The target was an HPr domain-containing protein from Lachnospiraceae.

Target sequence: MKERKIRLKTVQDAKDFVAKAVKCDFDIDVHFNSSFIIDGKSILGVLSLDLKNVLTIRYFGDNSDFETFLDLHDASRDSAA

Starting minibinder: SNMTRAEQLHAELLRILRDIASKKEISPAERRRYTRQLESIDRQLKRELGLADTAARRRAARRAIDKFLDYVARQQ

Structure prediction before any mutation:
């Protein structure tokens, strides 16, 4: 339903992402490519992805703290540059 | 001392994943060994980052490990 593009530059960013994600009562999918989807609530999964690249976050639900975090790490404009 | 323990664990994780990705095939014994290594890294990361080691998080880690190992198998 919702799709967000983010970049997590550091291990701390990844930790903060997971900490916010686990508080959501809905599943959060992190896409590296069309065929490889990781559970956003897993620190191992999130850190297995190439943090240099833009990550696509997909979910169905609402959580203001999580969505504010996504806004702070937004990378949707990186492809326009 | 120039890197945090969490950063060292992250680098080790990426090294293991690159080693896995370099292989054309993974034997059942290799798969078990990689799984144990990755589960150990998961436990240590949670400890270093102050994330609770819950059954839900262990299940999520196992799913991620299986997905990565299955993804490599599909690239042959």
């Amino acid at each position: 339903m919702k799709e967000r593009k983010i970049r997590l530059k550091t291990v701390q960013d990844a930790k903060d992402f997971v900490a916010k994600a686990v508080k959501c009562d809905f599943d959060i999918d992190v896409h590296f490519n069309s065929s490889f989807i990781i559970d956003g609530k897993s620190i191992l999964g999130v850190l297995s992805l190439d943090l240099k690249n833009v990550l696509t976050i997909r979910y169905f639900g609402d959580n203001s703290d999580f969505e504010t975090f996504l806004d702070l790490h937004d990378a949707s404009r990186d492809s326009a540059a | 001392s120039n890197m945090t323990r969490a950063e060292q664990l992250h680098a080790e994780l990426l090294r293991i994943l690159r080693d896995i990705a370099s292989k054309k095939e993974i034997s059942p014994a290799e798969r078990r060994r990689y799984t144990r290594q990755l589960e150990s890294i998961d436990r240590q990361l949670k400890r270093e980052l102050g994330l609770a080691d819950t059954a839900a998080r262990r299940r999520a880690a196992r799913r991620a490990i299986d997905k990565f190992l299955d993804y490599v198998a599909r690239q042959q």

Nothing was measured in a lab: a prediction model supplied every structure and judged every effect.

## Step 1: Two leucines in helix 2

With L45V/L49G, computed binding went down sharply. The binder's Leu45 had rested on the target's Leu47, and its Leu49 on the target's Val11, Lys15 and Ile43. The variant could not be placed reliably. Shortening both side chains probably stripped cover from this largely hydrophobic patch, and glycine may also have loosened the helix.

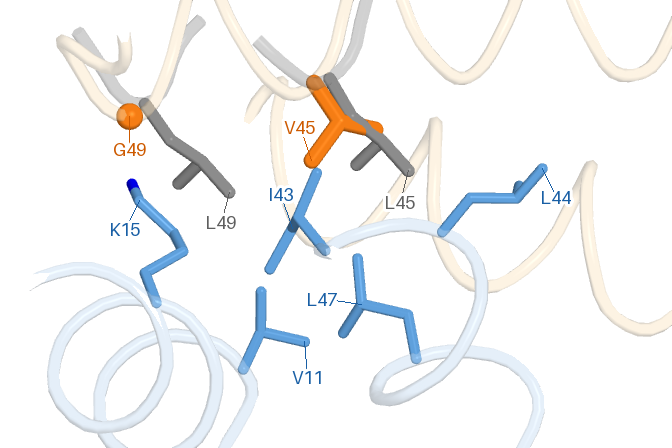
L45V/L49G near the target's Val11, Lys15, Ile43 and Leu47, with old side chains gray, new ones orange and target residues blue. Dashes in these pictures mark polar contacts in a single prediction; a bond that most other predictions lack is treated as absent in the text.

## Step 2: Polar side chains in helix 3

A61Q/I65R was predicted to impair binding severely. The binder's Ala61 and Ile65 had both sat against the target's Leu44, and no dependable complex emerged after the swaps. Long polar side chains were plausibly poor neighbours for that leucine.

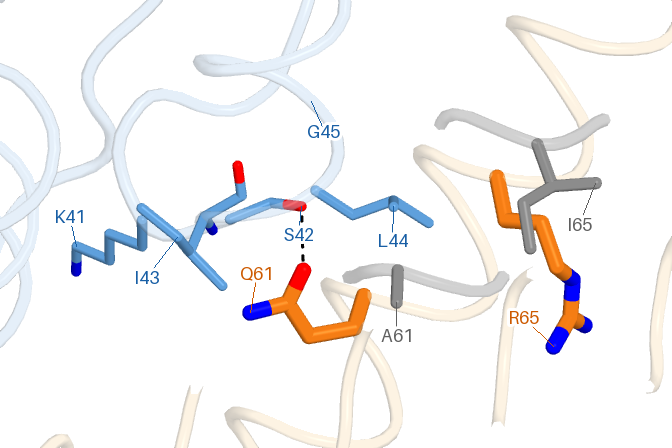
A61Q/I65R beside the target's stretch from Lys41 to Gly45.

## Step 3: Proline and tryptophan

D42P/A60W sent computed binding far down. The binder's Asp42 had touched the target's Leu44, while Ala60 had faced the target's Asp39 and Ser42. Proline could have disrupted helix 2, or the rigid tryptophan might not have fitted, but there was no trustworthy structure to tell which.

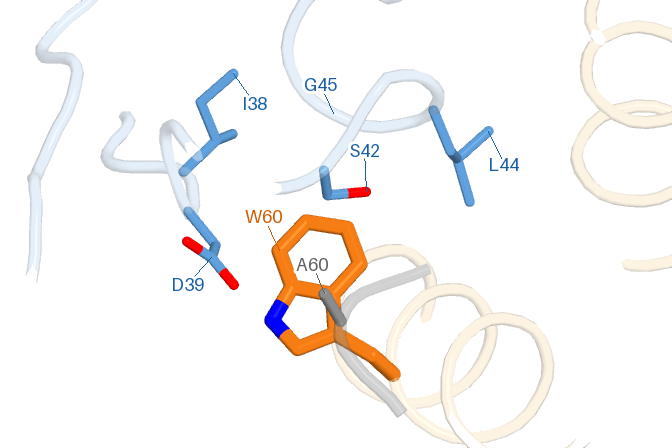
A60W with the target's Asp39, Ser42 and Leu44.

## Step 4: A larger ring at position 10

H10W lowered computed binding. Like histidine, tryptophan met the target's Val11, Leu47 and Leu51 and hydrogen-bonded to the Leu47 backbone, and it also reached the target's Thr10. However, the binder's Ala61 came away from the target's Leu44, suggesting that the larger ring changed how the helices sat.

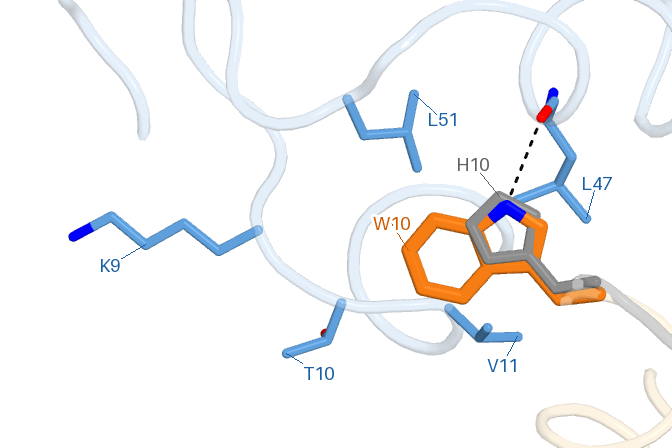
H10W among the target's Thr10, Val11, Leu47 and Leu51.

## Step 5: Trimming the edges

A6G/I41V was predicted to impair binding. Before and after, binder positions 6 and 41 only grazed the target's Val11 and Leu44, respectively. Elsewhere, the binder's Arg57 left the target's Val22 and its Ala61 left the target's Leu44, so the effect may have been indirect.

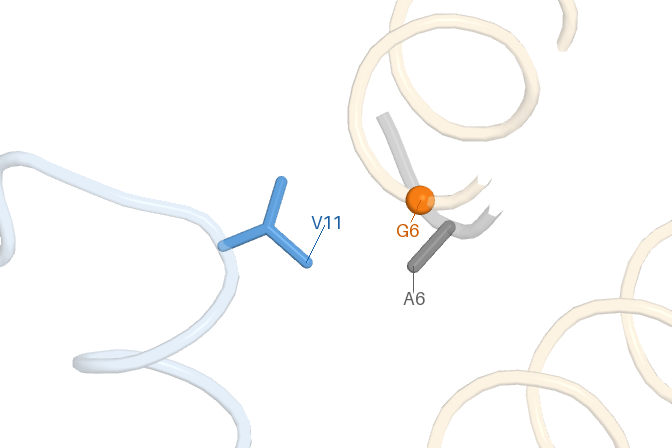
A6G next to the target's Val11.

## Step 6: Lysine and methionine

After A6K/D42M, computed binding dropped steeply. The binder's Ala6 had skimmed the target's Val11, and its Asp42 had lain against the target's Leu44. Methionine might seem a natural partner for leucine, but the variant had no reliable placement, and the old contacts did not explain why.

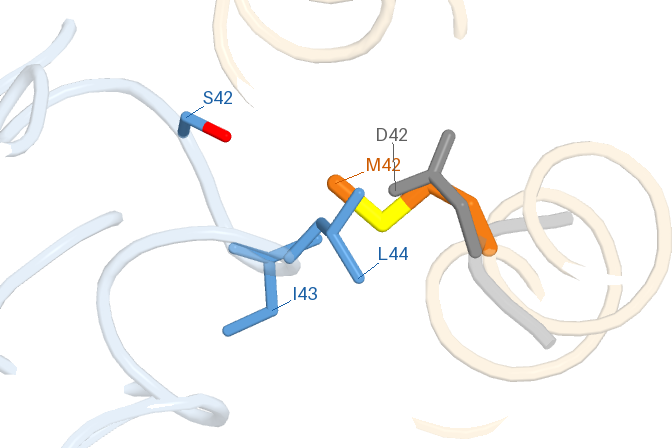
D42M beside the target's Ser42, Ile43 and Leu44.

## Step 7: Two lysines

L49K/A60K brought a large fall in computed binding and left no credible complex. The binder's Leu49 had covered the target's Val11, Lys15 and Ile43, where a positive charge probably fitted badly. Lys60 could in principle have paired with the target's Asp39, but its own effect was not isolated.

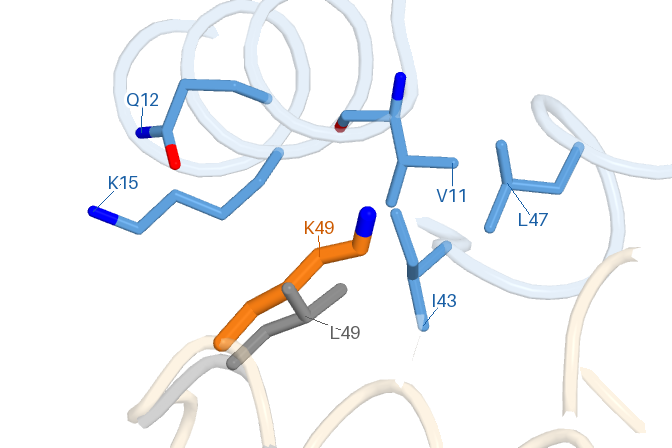
L49K, laid onto the earlier design's pose, near the target's Val11, Lys15 and Ile43.

## Step 8: A hydroxyl at position 68

F68Y left computed binding essentially unchanged. Both rings lay against the target's Phe36, so the extra hydroxyl appeared to matter little. The swap was not kept.

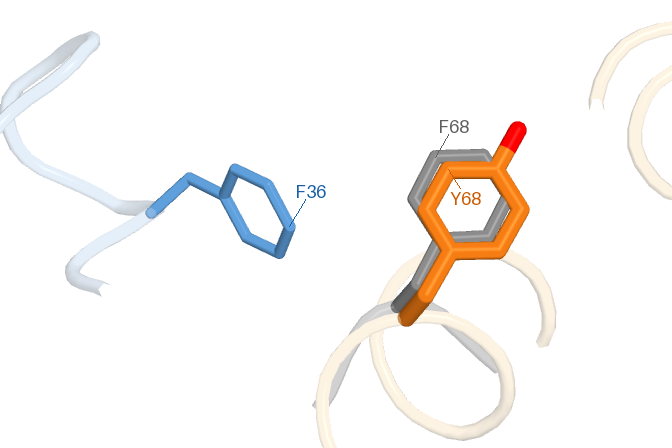
F68Y against the target's Phe36.

## Step 9: Removing two charges

D42M/R57Q was predicted to impair binding greatly. The binder's Asp42 and Arg57 had contacted the target's Leu44 and Val22, respectively, and their replacements could not be located with confidence. Every variant lacking Asp42 had now fared badly, hinting at a role for it, though each carried a second swap.

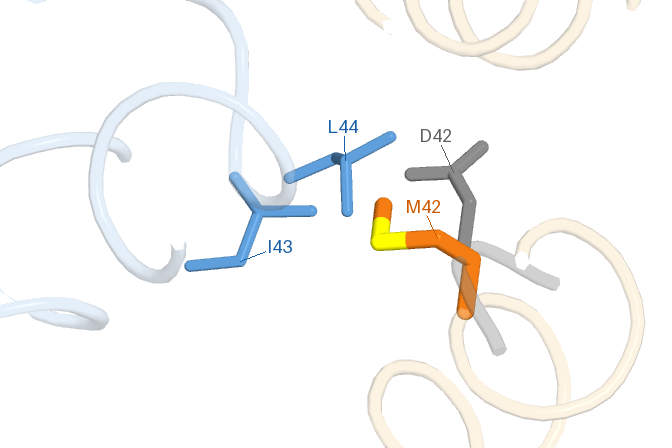
D42M with the target's Ile43 and Leu44.

## Step 10: Glutamate and phenylalanine

With L49E/Y71F, computed binding plunged, and no convincing arrangement was found. The binder's Tyr71 had made no consistent target contact, so suspicion fell on losing Leu49. Glutamate probably suited the target's Val11 and Ile43 poorly, even with the target's Lys15 nearby.

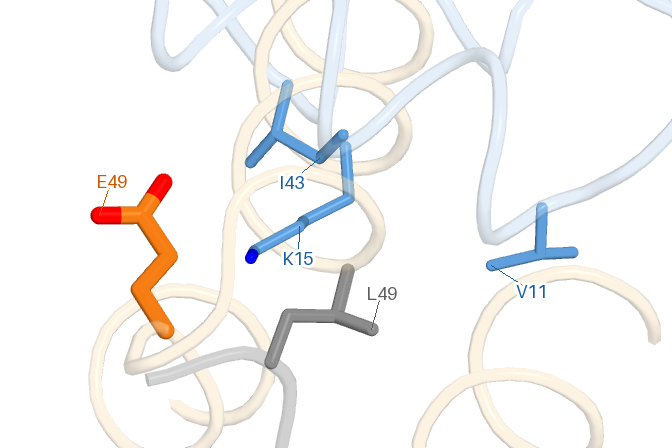
L49E, overlaid on the earlier design's pose, with the target's Val11, Lys15 and Ile43.

## Step 11: Smaller residues at 13 and 71

L13V/Y71L took computed binding down, leaving the starting design as the incumbent. The binder's Leu13 had spanned the target's Leu44 and Leu47, whereas valine reached only Leu44. The new Leu71 picked up the target's Phe36, apparently without making up the difference.

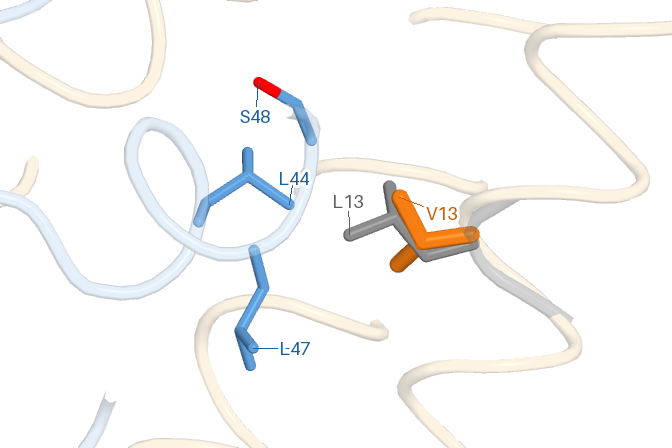
L13V near the target's Leu44, Leu47 and Ser48.

## Step 12: Leucine and tyrosine

K46L/F68Y was predicted to improve binding, and the variant became the incumbent. The binder's Lys46 had only brushed the target's Ile43, but leucine settled against it, while Tyr68 stayed on the target's Phe36. The binder's Met3 also gained the target's Val11 and Gln12, as its Leu49 lost that valine. Since F68Y alone had been neutral, the hydrophobic contact at position 46 was the likely source of the gain.

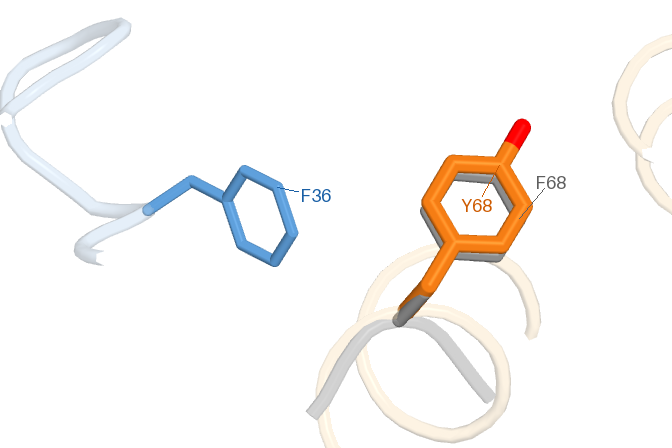
F68Y beside the target's Phe36.

## Step 13: Leucine at position 60

With A60L, computed binding went up, and the swap was carried forward. In the incumbent, Ala60 had scarcely reached the target's Asp39 and Ser42. Leucine lay against both and against the target's Lys41, probably filling spare room, since even polar residues offer carbon atoms to pack against.

The binder's Leu49, Leu51 and Tyr71 also gained the target's Val11, Lys15 and Ser35, respectively. Its Met3 and Glu7 let go of the target's Val11, and Met3 of the target's Gln12.

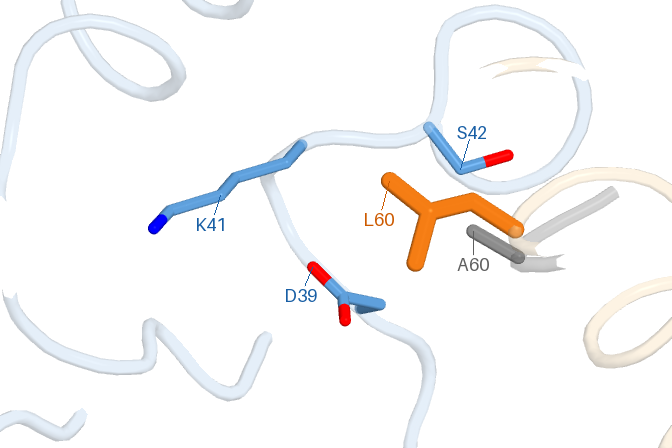
A60L with the target's Asp39, Lys41 and Ser42.

## Step 14: The loop and position 68

L51N/Y68F drove computed binding far below the incumbent's. The binder's loop residue Leu51 had nestled among the target's Lys15, Ala19 and Ile43, but asparagine held no lasting contact. The target's Val11 also traded the binder's Leu49 for its Glu7. Phe68 still met the target's Phe36, and that ring exchange had been neutral earlier, so losing the loop's hydrophobic anchor was the likelier cause.

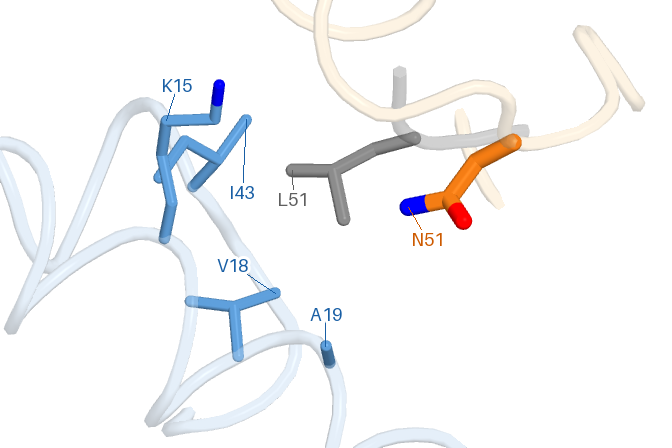
L51N near the target's Lys15, Val18, Ala19 and Ile43.

## Step 15: Isoleucine and histidine

Under L17I/Y71H, computed binding declined. Binder position 17 stayed on the target's Ser48, which the binder's Leu13 now touched too. Tyr71 had hydrogen-bonded to the target's Asn33 and leaned on its Ser35 and Phe36, whereas histidine kept only Phe36. The shorter side chain may have lacked the necessary reach.

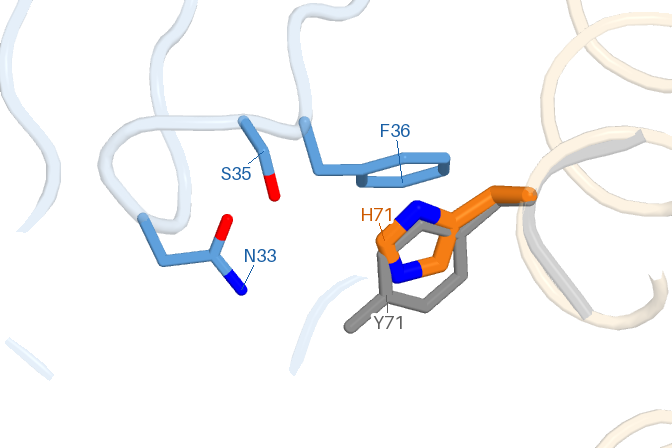
Y71H with the target's Asn33, Ser35 and Phe36.

## Step 16: Methionine at position 65

I65M was predicted to impair binding. Both side chains contacted the target's Leu44, but the binder's Tyr71 lost its hydrogen bond to the target's Asn33. The stiffer, branched isoleucine perhaps positioned helix 3 better.

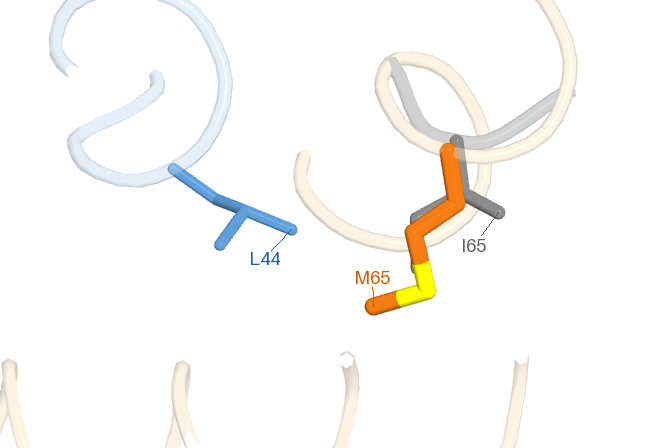
I65M against the target's Leu44.

## Step 17: Isoleucine and proline

L13I/L45P cut computed binding drastically, with no reliable structure to inspect. Both binder leucines had pressed on the target's Leu47, and Leu13 on the target's Leu44 too. Proline cannot donate a backbone hydrogen bond and may have distorted helix 2, though the isoleucine could have contributed.

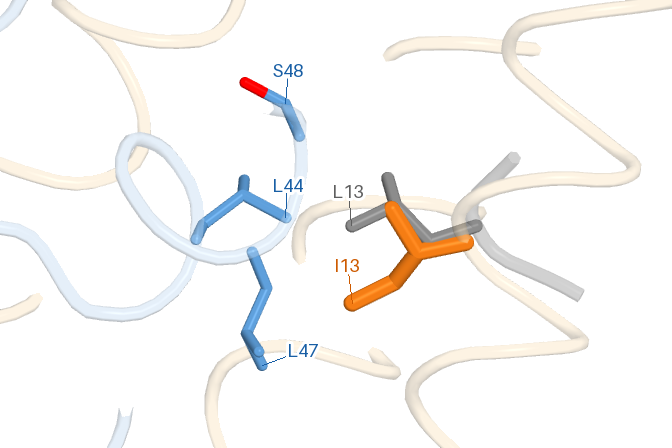
L13I beside the target's Leu44, Leu47 and Ser48.

## Step 18: Branching at 38 and 64

L38V/A64I pushed computed binding down heavily. The binder's Val38 met the target's Leu44 more fully than leucine had. Its Ala64 had lightly touched the target's Ser42 and Gly45, while isoleucine bore on the target's Leu44 and Gly45. Yet the binder's Arg57 and Tyr71 lost the target's Val22 and Ser35, respectively, so added bulk may have wedged helix 3 away.

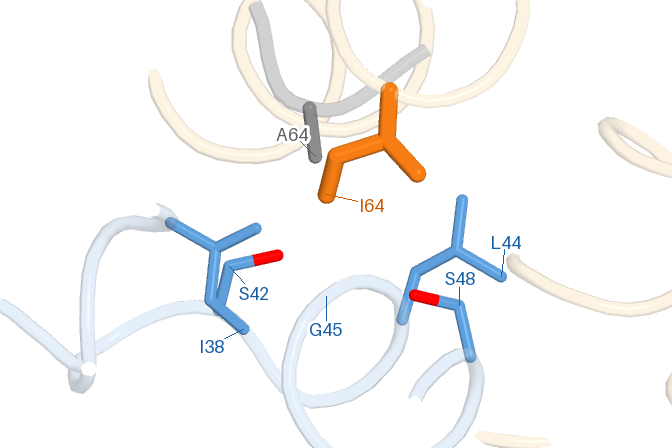
A64I near the target's Ser42, Leu44 and Gly45.

## Step 19: Glutamine and phenylalanine

R36Q/L69F raised computed binding, and both swaps were kept. Neither binder position consistently touched the target before or after, so the contacts did not explain the gain.

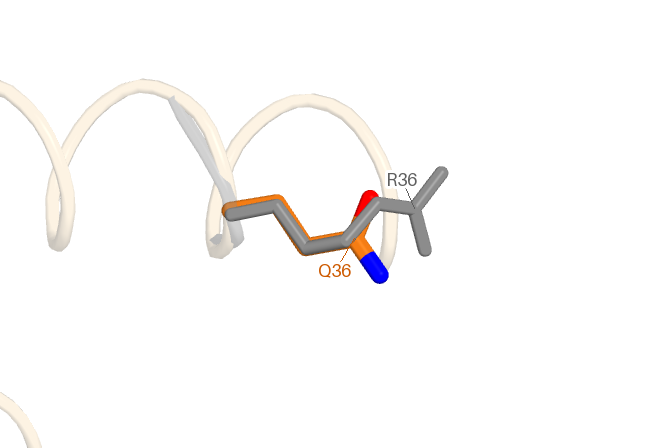
R36Q, with no target residue close enough to be drawn.

## The resulting design

The best design carried R36Q/K46L/A60L/F68Y/L69F. Its interface was modelled with confidence, and its predicted binding was far better than the starting design's.

Final sequence: SNMTRAEQLHAELLRILRDIASKKEISPAERRRYTQQLESIDRQLLRELGLADTAARRRLARRAIDKYFDYVARQQ

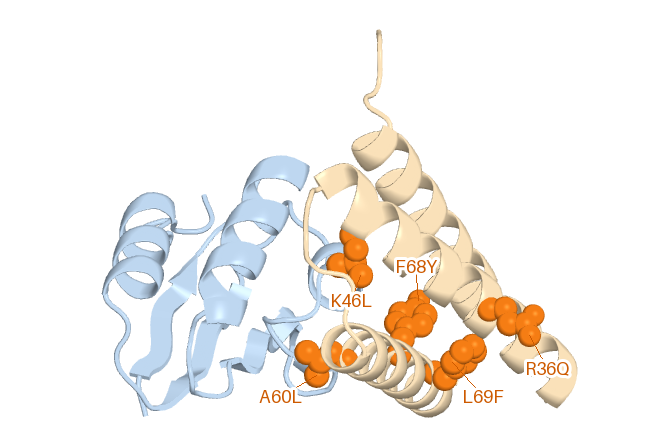
The final complex, with the target pale blue, the binder pale orange and side chains that differ from the start as orange spheres.

## What this target wants

The predictions favored hydrophobic cover over the target's Ile43, Leu44 and Leu47, supplied by binder leucines at 13, 45, 46, 49 and 51, together with Ala61 and Ile65. They also preferred leucine to alanine at binder position 60, beside the target's Asp39 and Lys41.

Around that core, the favored design hydrogen-bonded through His10, Lys67 and Arg74 to the target's backbone at Leu47, Ile37 and Ser35, respectively. Either phenylalanine or tyrosine at binder position 68 suited the target's Phe36, and Tyr71 reached the target's Asn33.

The predictions disfavored tryptophan at binder position 10 and methionine at 65. Paired swaps, where blame was less certain, also argued against polar residues on the hydrophobic patch, proline or glycine in the helices, extra bulk at 64 and replacing Asp42. A new local contact was no guarantee of better computed binding, particularly when contacts elsewhere were lost.